# Fitting a minibinder to the helices of a DUF305 protein

How does a small protein grip a helical surface where leucine, valine and alanine lie among charged and polar side chains? It has to cover the greasy parts without burying polar groups that lack a partner. That is the problem posed by this site on a DUF305 domain-containing protein from *Oricola cellulosilytica*.

Target sequence: MMSGMASMMTGGGNMDMMGGNAGGMEAMAGSMPRPKGDQGPSSMAFSAANADMHRAMDFVYSGDADVDFARAMIAHHEGAIAMAKIALEHGADPEILELAANVVSAQGQEVEFMKAWLAKNGQ

Starting binder, 64 residues: RKKRKLTPPEVLRVARTFADLVRNADSPDLRRDLLSELEKFIRRTGAPPAVKRALWALVEEVAA

The predicted pose of the binder on its target:
């Protein structure tokens, strides 16, 4: 029943200092691949967003091209939006930041459309 | 490319583009997400206080 144990790892205990973007415990969980080049905060964030997108896009196609397109493009767009938000947080070039803001808006709208379409069509 | 900081005119330029996107958002959820990102952007800038006041006035205008 109880037991626990404790141990180690980690979790949540006294390491709840803060999670924020700068949490000290994000380094190294060991379960996510590290980027091969730069390992600063933006590079770690881009690597994580890329891995999440790849995982979400890796699903079994139904053979209905309308459904499969909507599902794949939701995953693609959510990854692009995550990367745009990373650029908005870490970038310093106004042309890129404006492009990133436009990506959040336009692709967010498309994600809403595709989710509604899937729901309307029994998906 | 060397890391650099946005200048106050550049901060205002980006914020005005964001504000236009908030005004034009057709869905409450999208509008809220865009407004949240604009607010985060403003909090992260190191812009002088007078510029931050103008930026927050812009937020008030589009959140109304």
């Amino acid at each position: 029943m109880m037991s626990g144990m404790a141990s180690m790892m980690t979790g949540g205990g006294n390491m709840d200092m803060m999670g924020g973007n700068a949490g000290g415990m994000e380094a190294m969980a060991g379960s996510m691949p590290r980027p091969k080049g730069d390992q600063g905060p933006s590079s770690m964030a881009f690597s994580a967003a890329n891995a999440d997108m790849h995982r979400a896009m890796d699903f079994v196609y139904s053979g209905d091209a309308d459904v499969d397109f909507a599902r794949a493009m939701i995953a693609h767009h959510e990854g692009a939006i995550a990367m745009a938000k990373i650029a908005l947080e870490h970038g310093a070039d106004p042309e890129i930041l404006e492009l990133a803001a436009n990506v959040v808006s336009a692709q967010g709208q498309e994600v809403e459309f595709m989710k509604a379409w899937l729901a309307k069509n029994g998906q | 490319r060397k890391k650099r900081k946005l200048t106050p005119p550049e901060v205002l330029r980006v914020a005005r583009t964001f504000a236009d996107l908030v005004r034009n958002a057709d869905s409450p959820d999208l509008r809220r997400d865009l407004l949240s990102e604009l607010e985060k952007f403003i909090r992260r800038t190191g812009a002088p206080p007078a510029v931050k006041r103008a930026l927050w006035a812009l937020v008030e205008e589009v959140a109304a």

All structures and binding effects here come from computer prediction, not laboratory measurement. Mutations are always in the binder. Each variant is built from and compared with the current lead, which it replaces only by ranking better.

## 1. What does glycine do at position 34?

Leu34Gly ranks worse. Leucine, in the binder's second helix, rests against target Val104 and Ser105. Glycine keeps no lasting contact, and the binder shifts on the target. Losing a nonpolar side chain is the likely cost, and glycine also tends to destabilize helices.

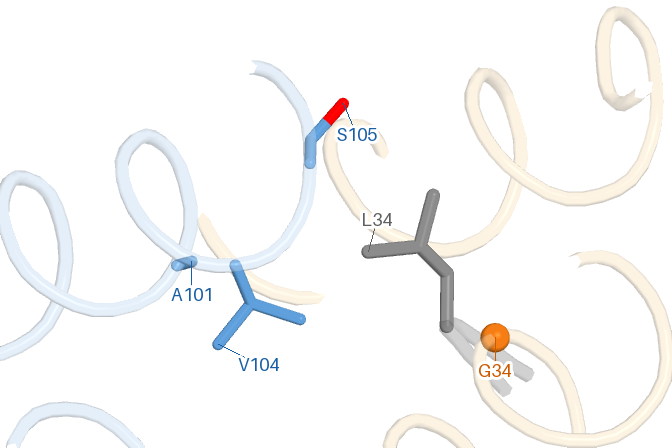
Leu34Gly near target Ala101, Val104 and Ser105, with the old side chain gray, the new orange and target residues blue. In every panel, a dashed line is a polar contact in that particular model; the discussion ignores those that don't recur across predictions.

## 2. How do two conservative swaps fare?

Phe41Tyr + Arg44Lys is a poorer predicted binder. Either ring at 41 only grazes target Leu88 and Leu97. Lysine still touches target Glu89 but loses arginine's hydrogen bond to the Leu88 backbone. That bond may be the difference, though neither mutation is tested alone.

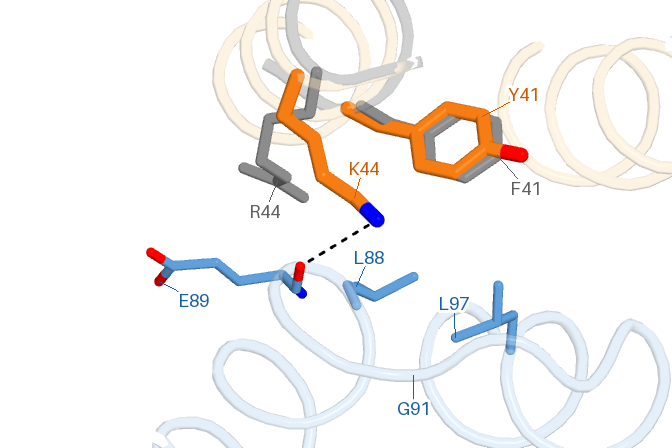
Phe41Tyr + Arg44Lys with target Leu88, Glu89, Gly91 and Leu97.

## 3. Can charged residues stand in for two leucines?

Leu21Arg + Leu34Asp ranks far worse, with no reliable placement on the target. In the lead, these leucines cover target Ala101, Asn102, Val104 and Ser105. Burying charges against that uncharged patch would probably cost water contacts with little in return.

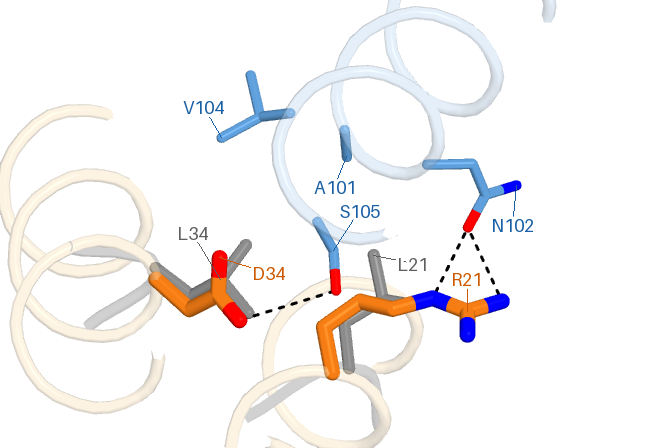
Leu21Arg + Leu34Asp near target Ala101, Asn102, Val104 and Ser105.

## 4. What follows from changing two acidic residues?

Glu10Ile + Asp33Glu ranks about the same. Isoleucine meets target Pro94 as glutamate did, and the longer acid at 33 keeps the salt bridge to target Lys85. Binder Arg4 also takes over contacts with target Asp93 and Pro94 from Leu6.

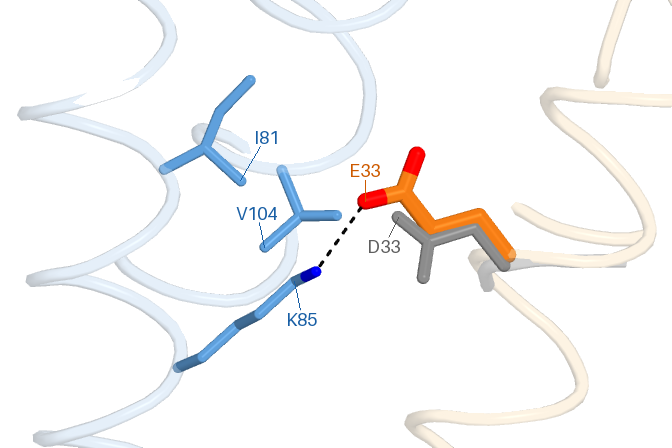
Asp33Glu with target Ile81, Lys85 and Val104.

## 5. What if polar and nonpolar side chains trade places?

Leu6Gln + Asp33Leu leaves the ranking essentially unchanged. Leu6, in the binder's opening loop, touches target Ala92, Asp93, Pro94 and Leu97, while glutamine reaches only Ala92. Leu33 trades the bridge to target Lys85 for contact with Val104, and binder Arg4 pairs with Asp93. Gains and losses may cancel.

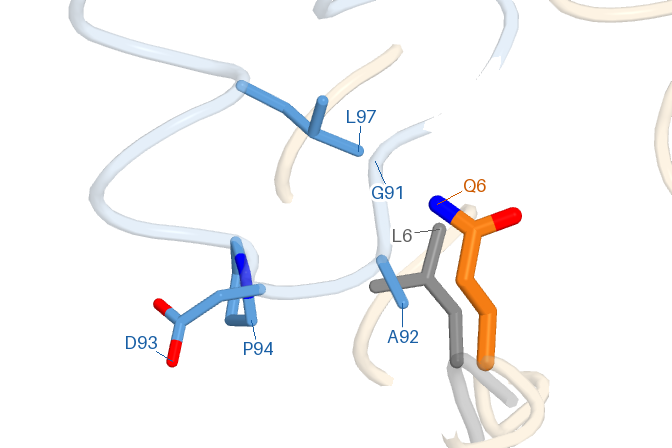
Leu6Gln beside target Ala92, Asp93, Pro94 and Leu97.

## 6. How does an aromatic ring suit the opening loop?

Arg4Phe is predicted to bind better and becomes the current lead. Its own contacts do not explain why: arginine skims target Ala92, Asp93 and Pro94, and phenylalanine skims only Ala92. The benefit may be indirect, as binder Lys3 now meets Ala92 and Arg44 adds hydrogen bonds to the backbone of target Glu89 and Gly91.

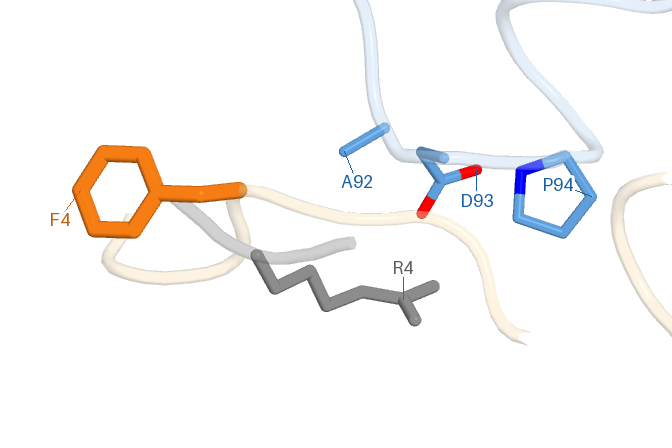
Arg4Phe near target Ala92, Asp93 and Pro94.

## 7. What happens with one mutation in each contacting helix?

Thr17His + Leu30Val ranks better, and both are carried forward. Histidine stays against target Glu98 but hydrogen-bonds to Asn102, where threonine bonded to Glu98. The smaller valine retains target Gly108 and Gln109 and adds Ser105. Either could drive the gain, which comes despite binder Glu37 losing its salt bridge to target Lys85.

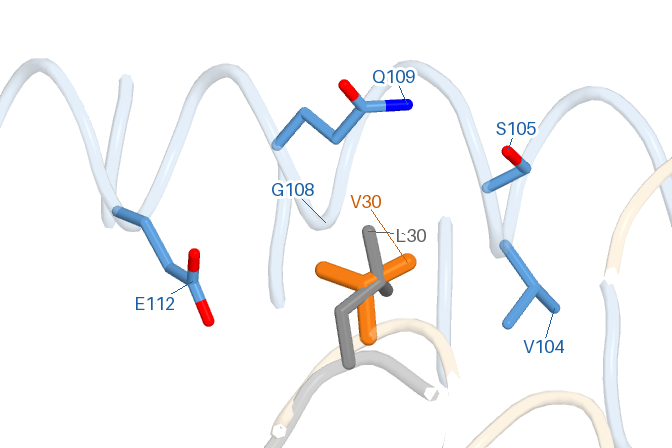
Leu30Val with target Ser105, Gly108 and Gln109.

## 8. Does a charge in the third helix matter?

Ala54Glu makes no real difference to the ranking. Neither residue holds a contact with the target, so the new charge has no evident partner there to attract or repel.

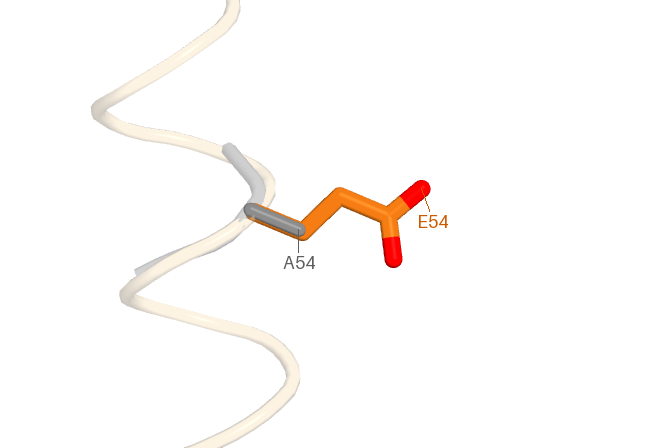
Ala54Glu, with no target residue near enough to draw.

## 9. How does arginine at 4 combine with leucine at 33?

Phe4Arg + Asp33Leu is predicted to bind worse. Arginine hydrogen-bonds to the backbone of target Ala92, and leucine again swaps Lys85 for Val104. Binder Arg44 loses its bonds to target Glu89 and Gly91. Undoing Arg4Phe is the likelier cause, since Asp33Leu was tolerated in variant 5, albeit with a different companion.

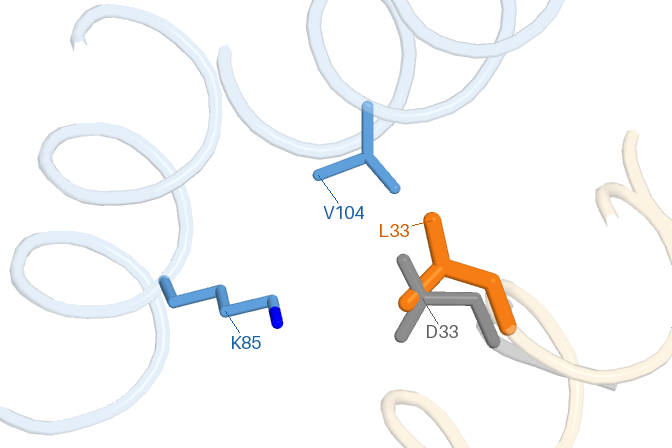
Asp33Leu with target Lys85 and Val104.

## 10. What do new side chains do in the loop after the first helix?

Ala25Gln + Ser27Val is a better predicted binder and takes over as the current lead. Alanine made no lasting contact, whereas glutamine hydrogen-bonds to target Gln109 and to the side chain and backbone of Ser105. Valine gives up serine's hydrogen bond to target Glu112 and lies against Gln109 and Glu112. Binder Glu37 also regains its bridge to target Lys85. Glutamine's reach and its amide, both donor and acceptor, plausibly suit this polar patch, but the credit belongs to the pair.

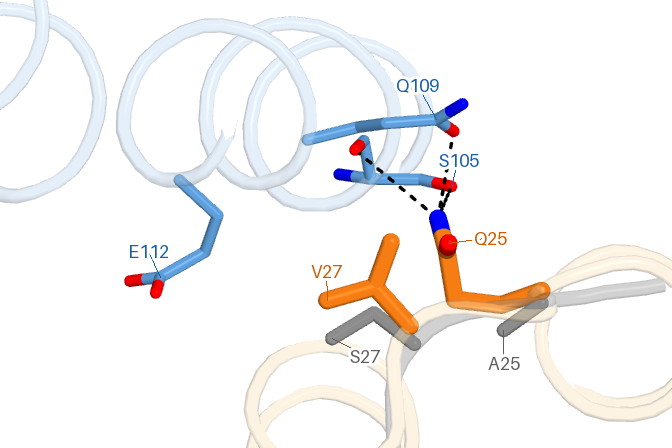
Ala25Gln + Ser27Val with target Ser105, Gln109 and Glu112.

## 11. What does a larger ring do at position 41?

Phe41Trp ranks level with the lead. Tryptophan settles against target Leu88 and Leu97, which phenylalanine only brushes. Binder Arg44, however, loses its bonds to the backbone of target Glu89 and Gly91, perhaps offsetting the extra packing.

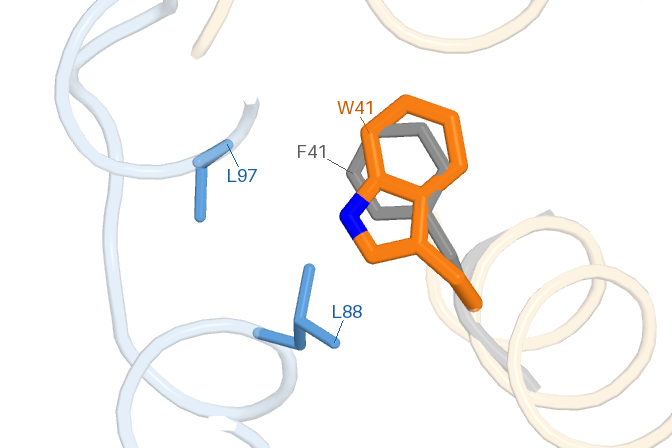
Phe41Trp with target Leu88 and Leu97.

## 12. How do a branched residue and an amide fare together?

With Leu6Ile + Asp29Asn, predicted binding hardly moves. Asparagine replaces a like-charge encounter with target Glu112 by a hydrogen bond. Isoleucine keeps target Ala92 but loses Pro94 and Leu97, the latter now met by binder Phe41. The effects may balance, or all be small.

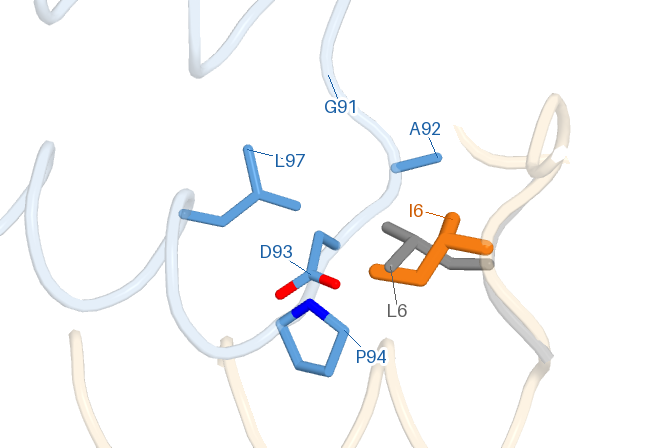
Leu6Ile near target Ala92, Pro94 and Leu97.

## 13. What role does the N-terminal charge play?

Arg1Ser + Asp26Thr ranks much as the lead does. Serine loses the salt bridge to target Asp93, while threonine grazes target Gln109 where aspartate had no stable contact. A bridge at an exposed chain end probably contributes little.

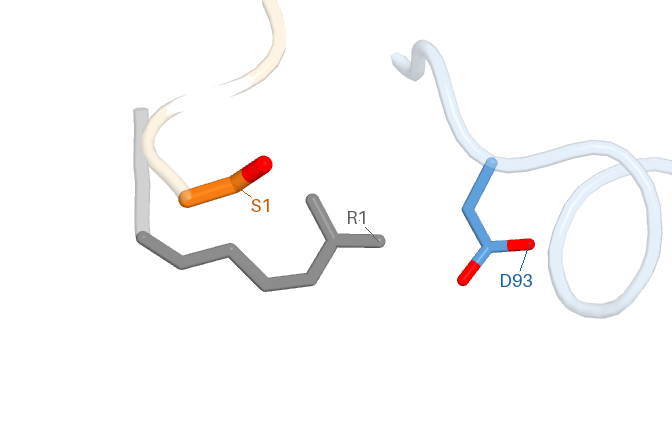
Arg1Ser with target Asp93.

## 14. Are aspartate and glutamate interchangeable here?

Asp33Glu + Glu37Asp ranks worse. Both acids still bridge to target Lys85, and Glu33 also leans against it, so the contacts offer no clear explanation. Because Asp33Glu was tolerated in variant 4, the shorter side chain at 37 is the stronger suspect.

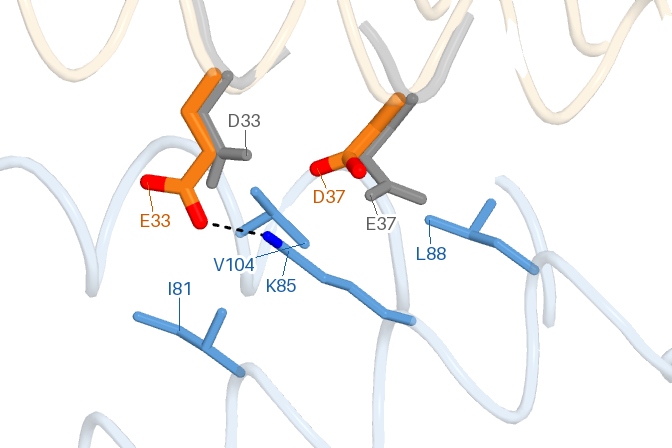
Asp33Glu + Glu37Asp around target Lys85, Leu88 and Val104.

## 15. What if two acids give way to uncharged bulk?

Glu10Ile + Asp29Tyr is neither a better nor a poorer predicted binder. Isoleucine again preserves contact with target Pro94, and tyrosine lies against target Glu112 without the like charge. The binder's opening loop rearranges, with Phe4 gaining contacts as Lys3 and Leu6 lose some. As in variant 12, removing the charge at 29 brings no net gain.

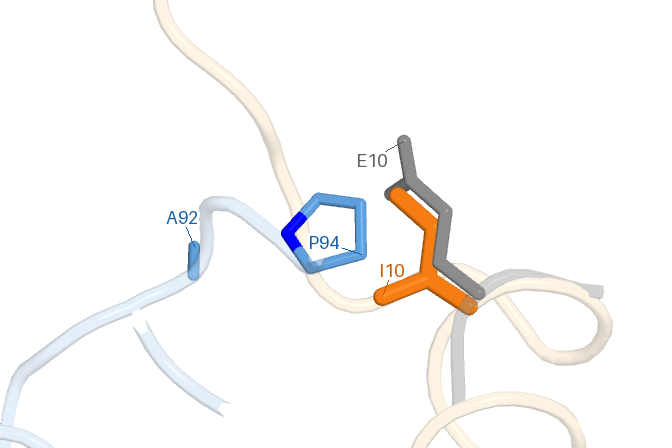
Glu10Ile near target Ala92 and Pro94.

## 16. How does a charge reversal fare alongside a new leucine?

His17Leu + Arg44Asp ranks far worse, and no dependable complex emerges. Leucine cannot make histidine's hydrogen bond to target Asn102. Aspartate cannot donate arginine's bonds to the backbone of target Leu88, Glu89 and Gly91, and it would put negative charge near Glu89. Either mutation, or both, could be responsible.

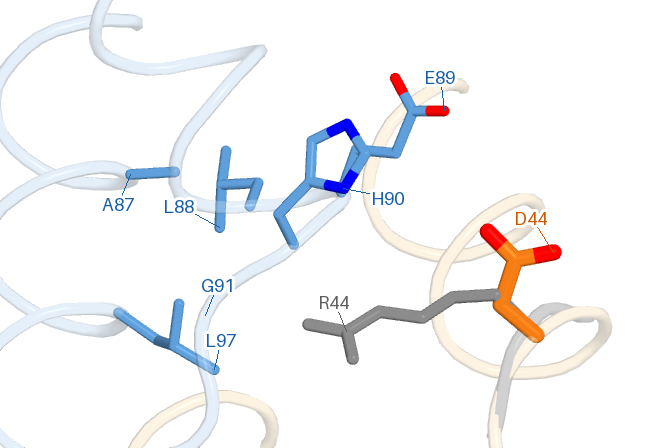
Arg44Asp, laid onto the earlier design's pose, near target Leu88, Glu89 and Gly91.

## 17. What do shorter side chains do at 37 and 44?

Glu37Asp + Arg44Asn is predicted to bind worse. Asp37 keeps the bridge to target Lys85, but Asn44 scarcely reaches target Glu89 and makes none of arginine's backbone bonds. Both mutations are suspect, since every variant altering either position has ranked lower.

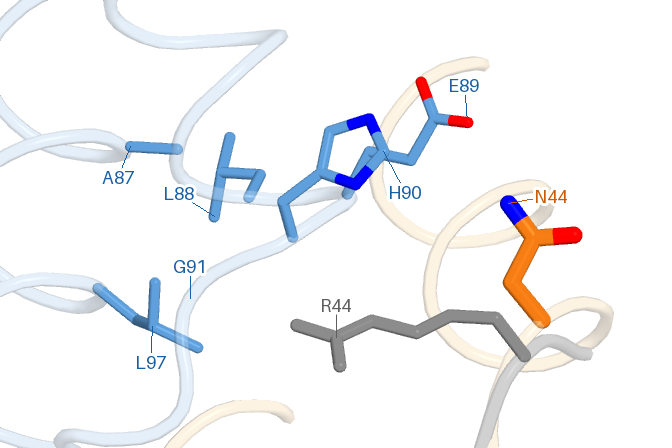
Arg44Asn near target Leu88, Glu89 and Gly91.

## 18. How does methionine compare with leucine at 6?

Leu6Met leaves the ranking about where it was. Methionine keeps target Ala92 and Leu97 but lets go of Pro94. Together with the glutamine and isoleucine variants, this suggests a tolerant position.

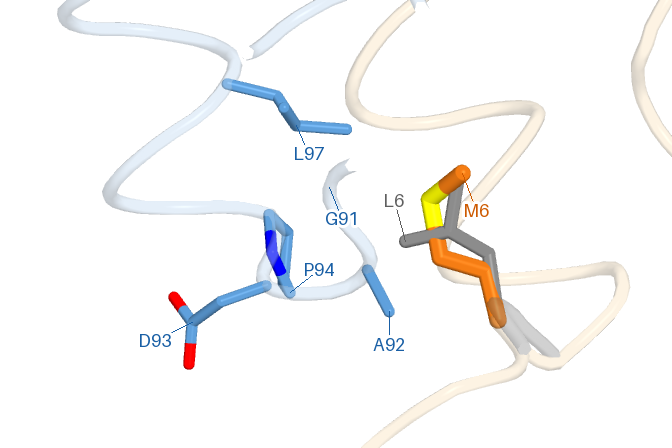
Leu6Met beside target Ala92, Pro94 and Leu97.

## What this target wants

The best design is variant 10, carrying Arg4Phe + Thr17His + Ala25Gln + Ser27Val + Leu30Val. It ranks far better than the start, with a confidently predicted interface.

Final sequence: RKKFKLTPPEVLRVARHFADLVRNQDVPDVRRDLLSELEKFIRRTGAPPAVKRALWALVEEVAA

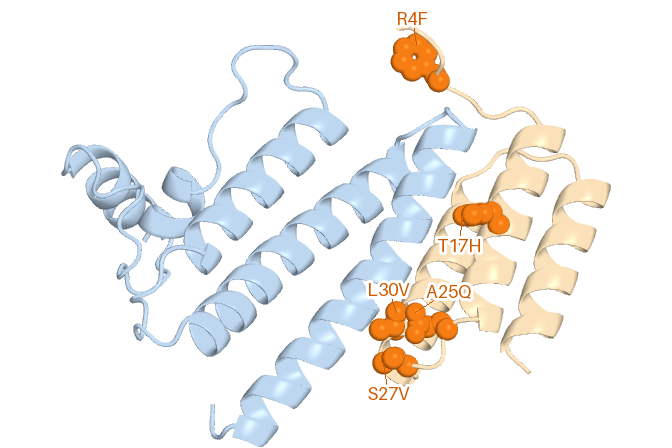
The final complex, target pale blue and binder pale orange, with side chains that differ from the start as orange spheres.

The predictions favor a nonpolar center, with binder Leu21 and Leu34 covering target Ala101, Val104 and Ser105. Binder Val14 and Phe18 extend that cover toward target Leu97 and Leu88, and Arg13 pairs with target Glu98, though these three were never varied.

Around the center, the predictions favor hydrogen-bonding side chains with enough reach: His17 for target Asn102, Gln25 for Ser105 and Gln109, Glu37 for Lys85, and Arg44 for the backbone around Glu89. Compact valines at 27 and 30 accompany the gains. All these preferences rest on paired mutations. Phenylalanine at 4 helps on its own, for reasons that remain unclear.

Binder positions 1, 6, 10, 26, 29, 33, 41 and 54 appear more forgiving. The predictions argue against glycine at 34, charging the central leucine pair, shortening Glu37, and replacing Arg44, even with lysine.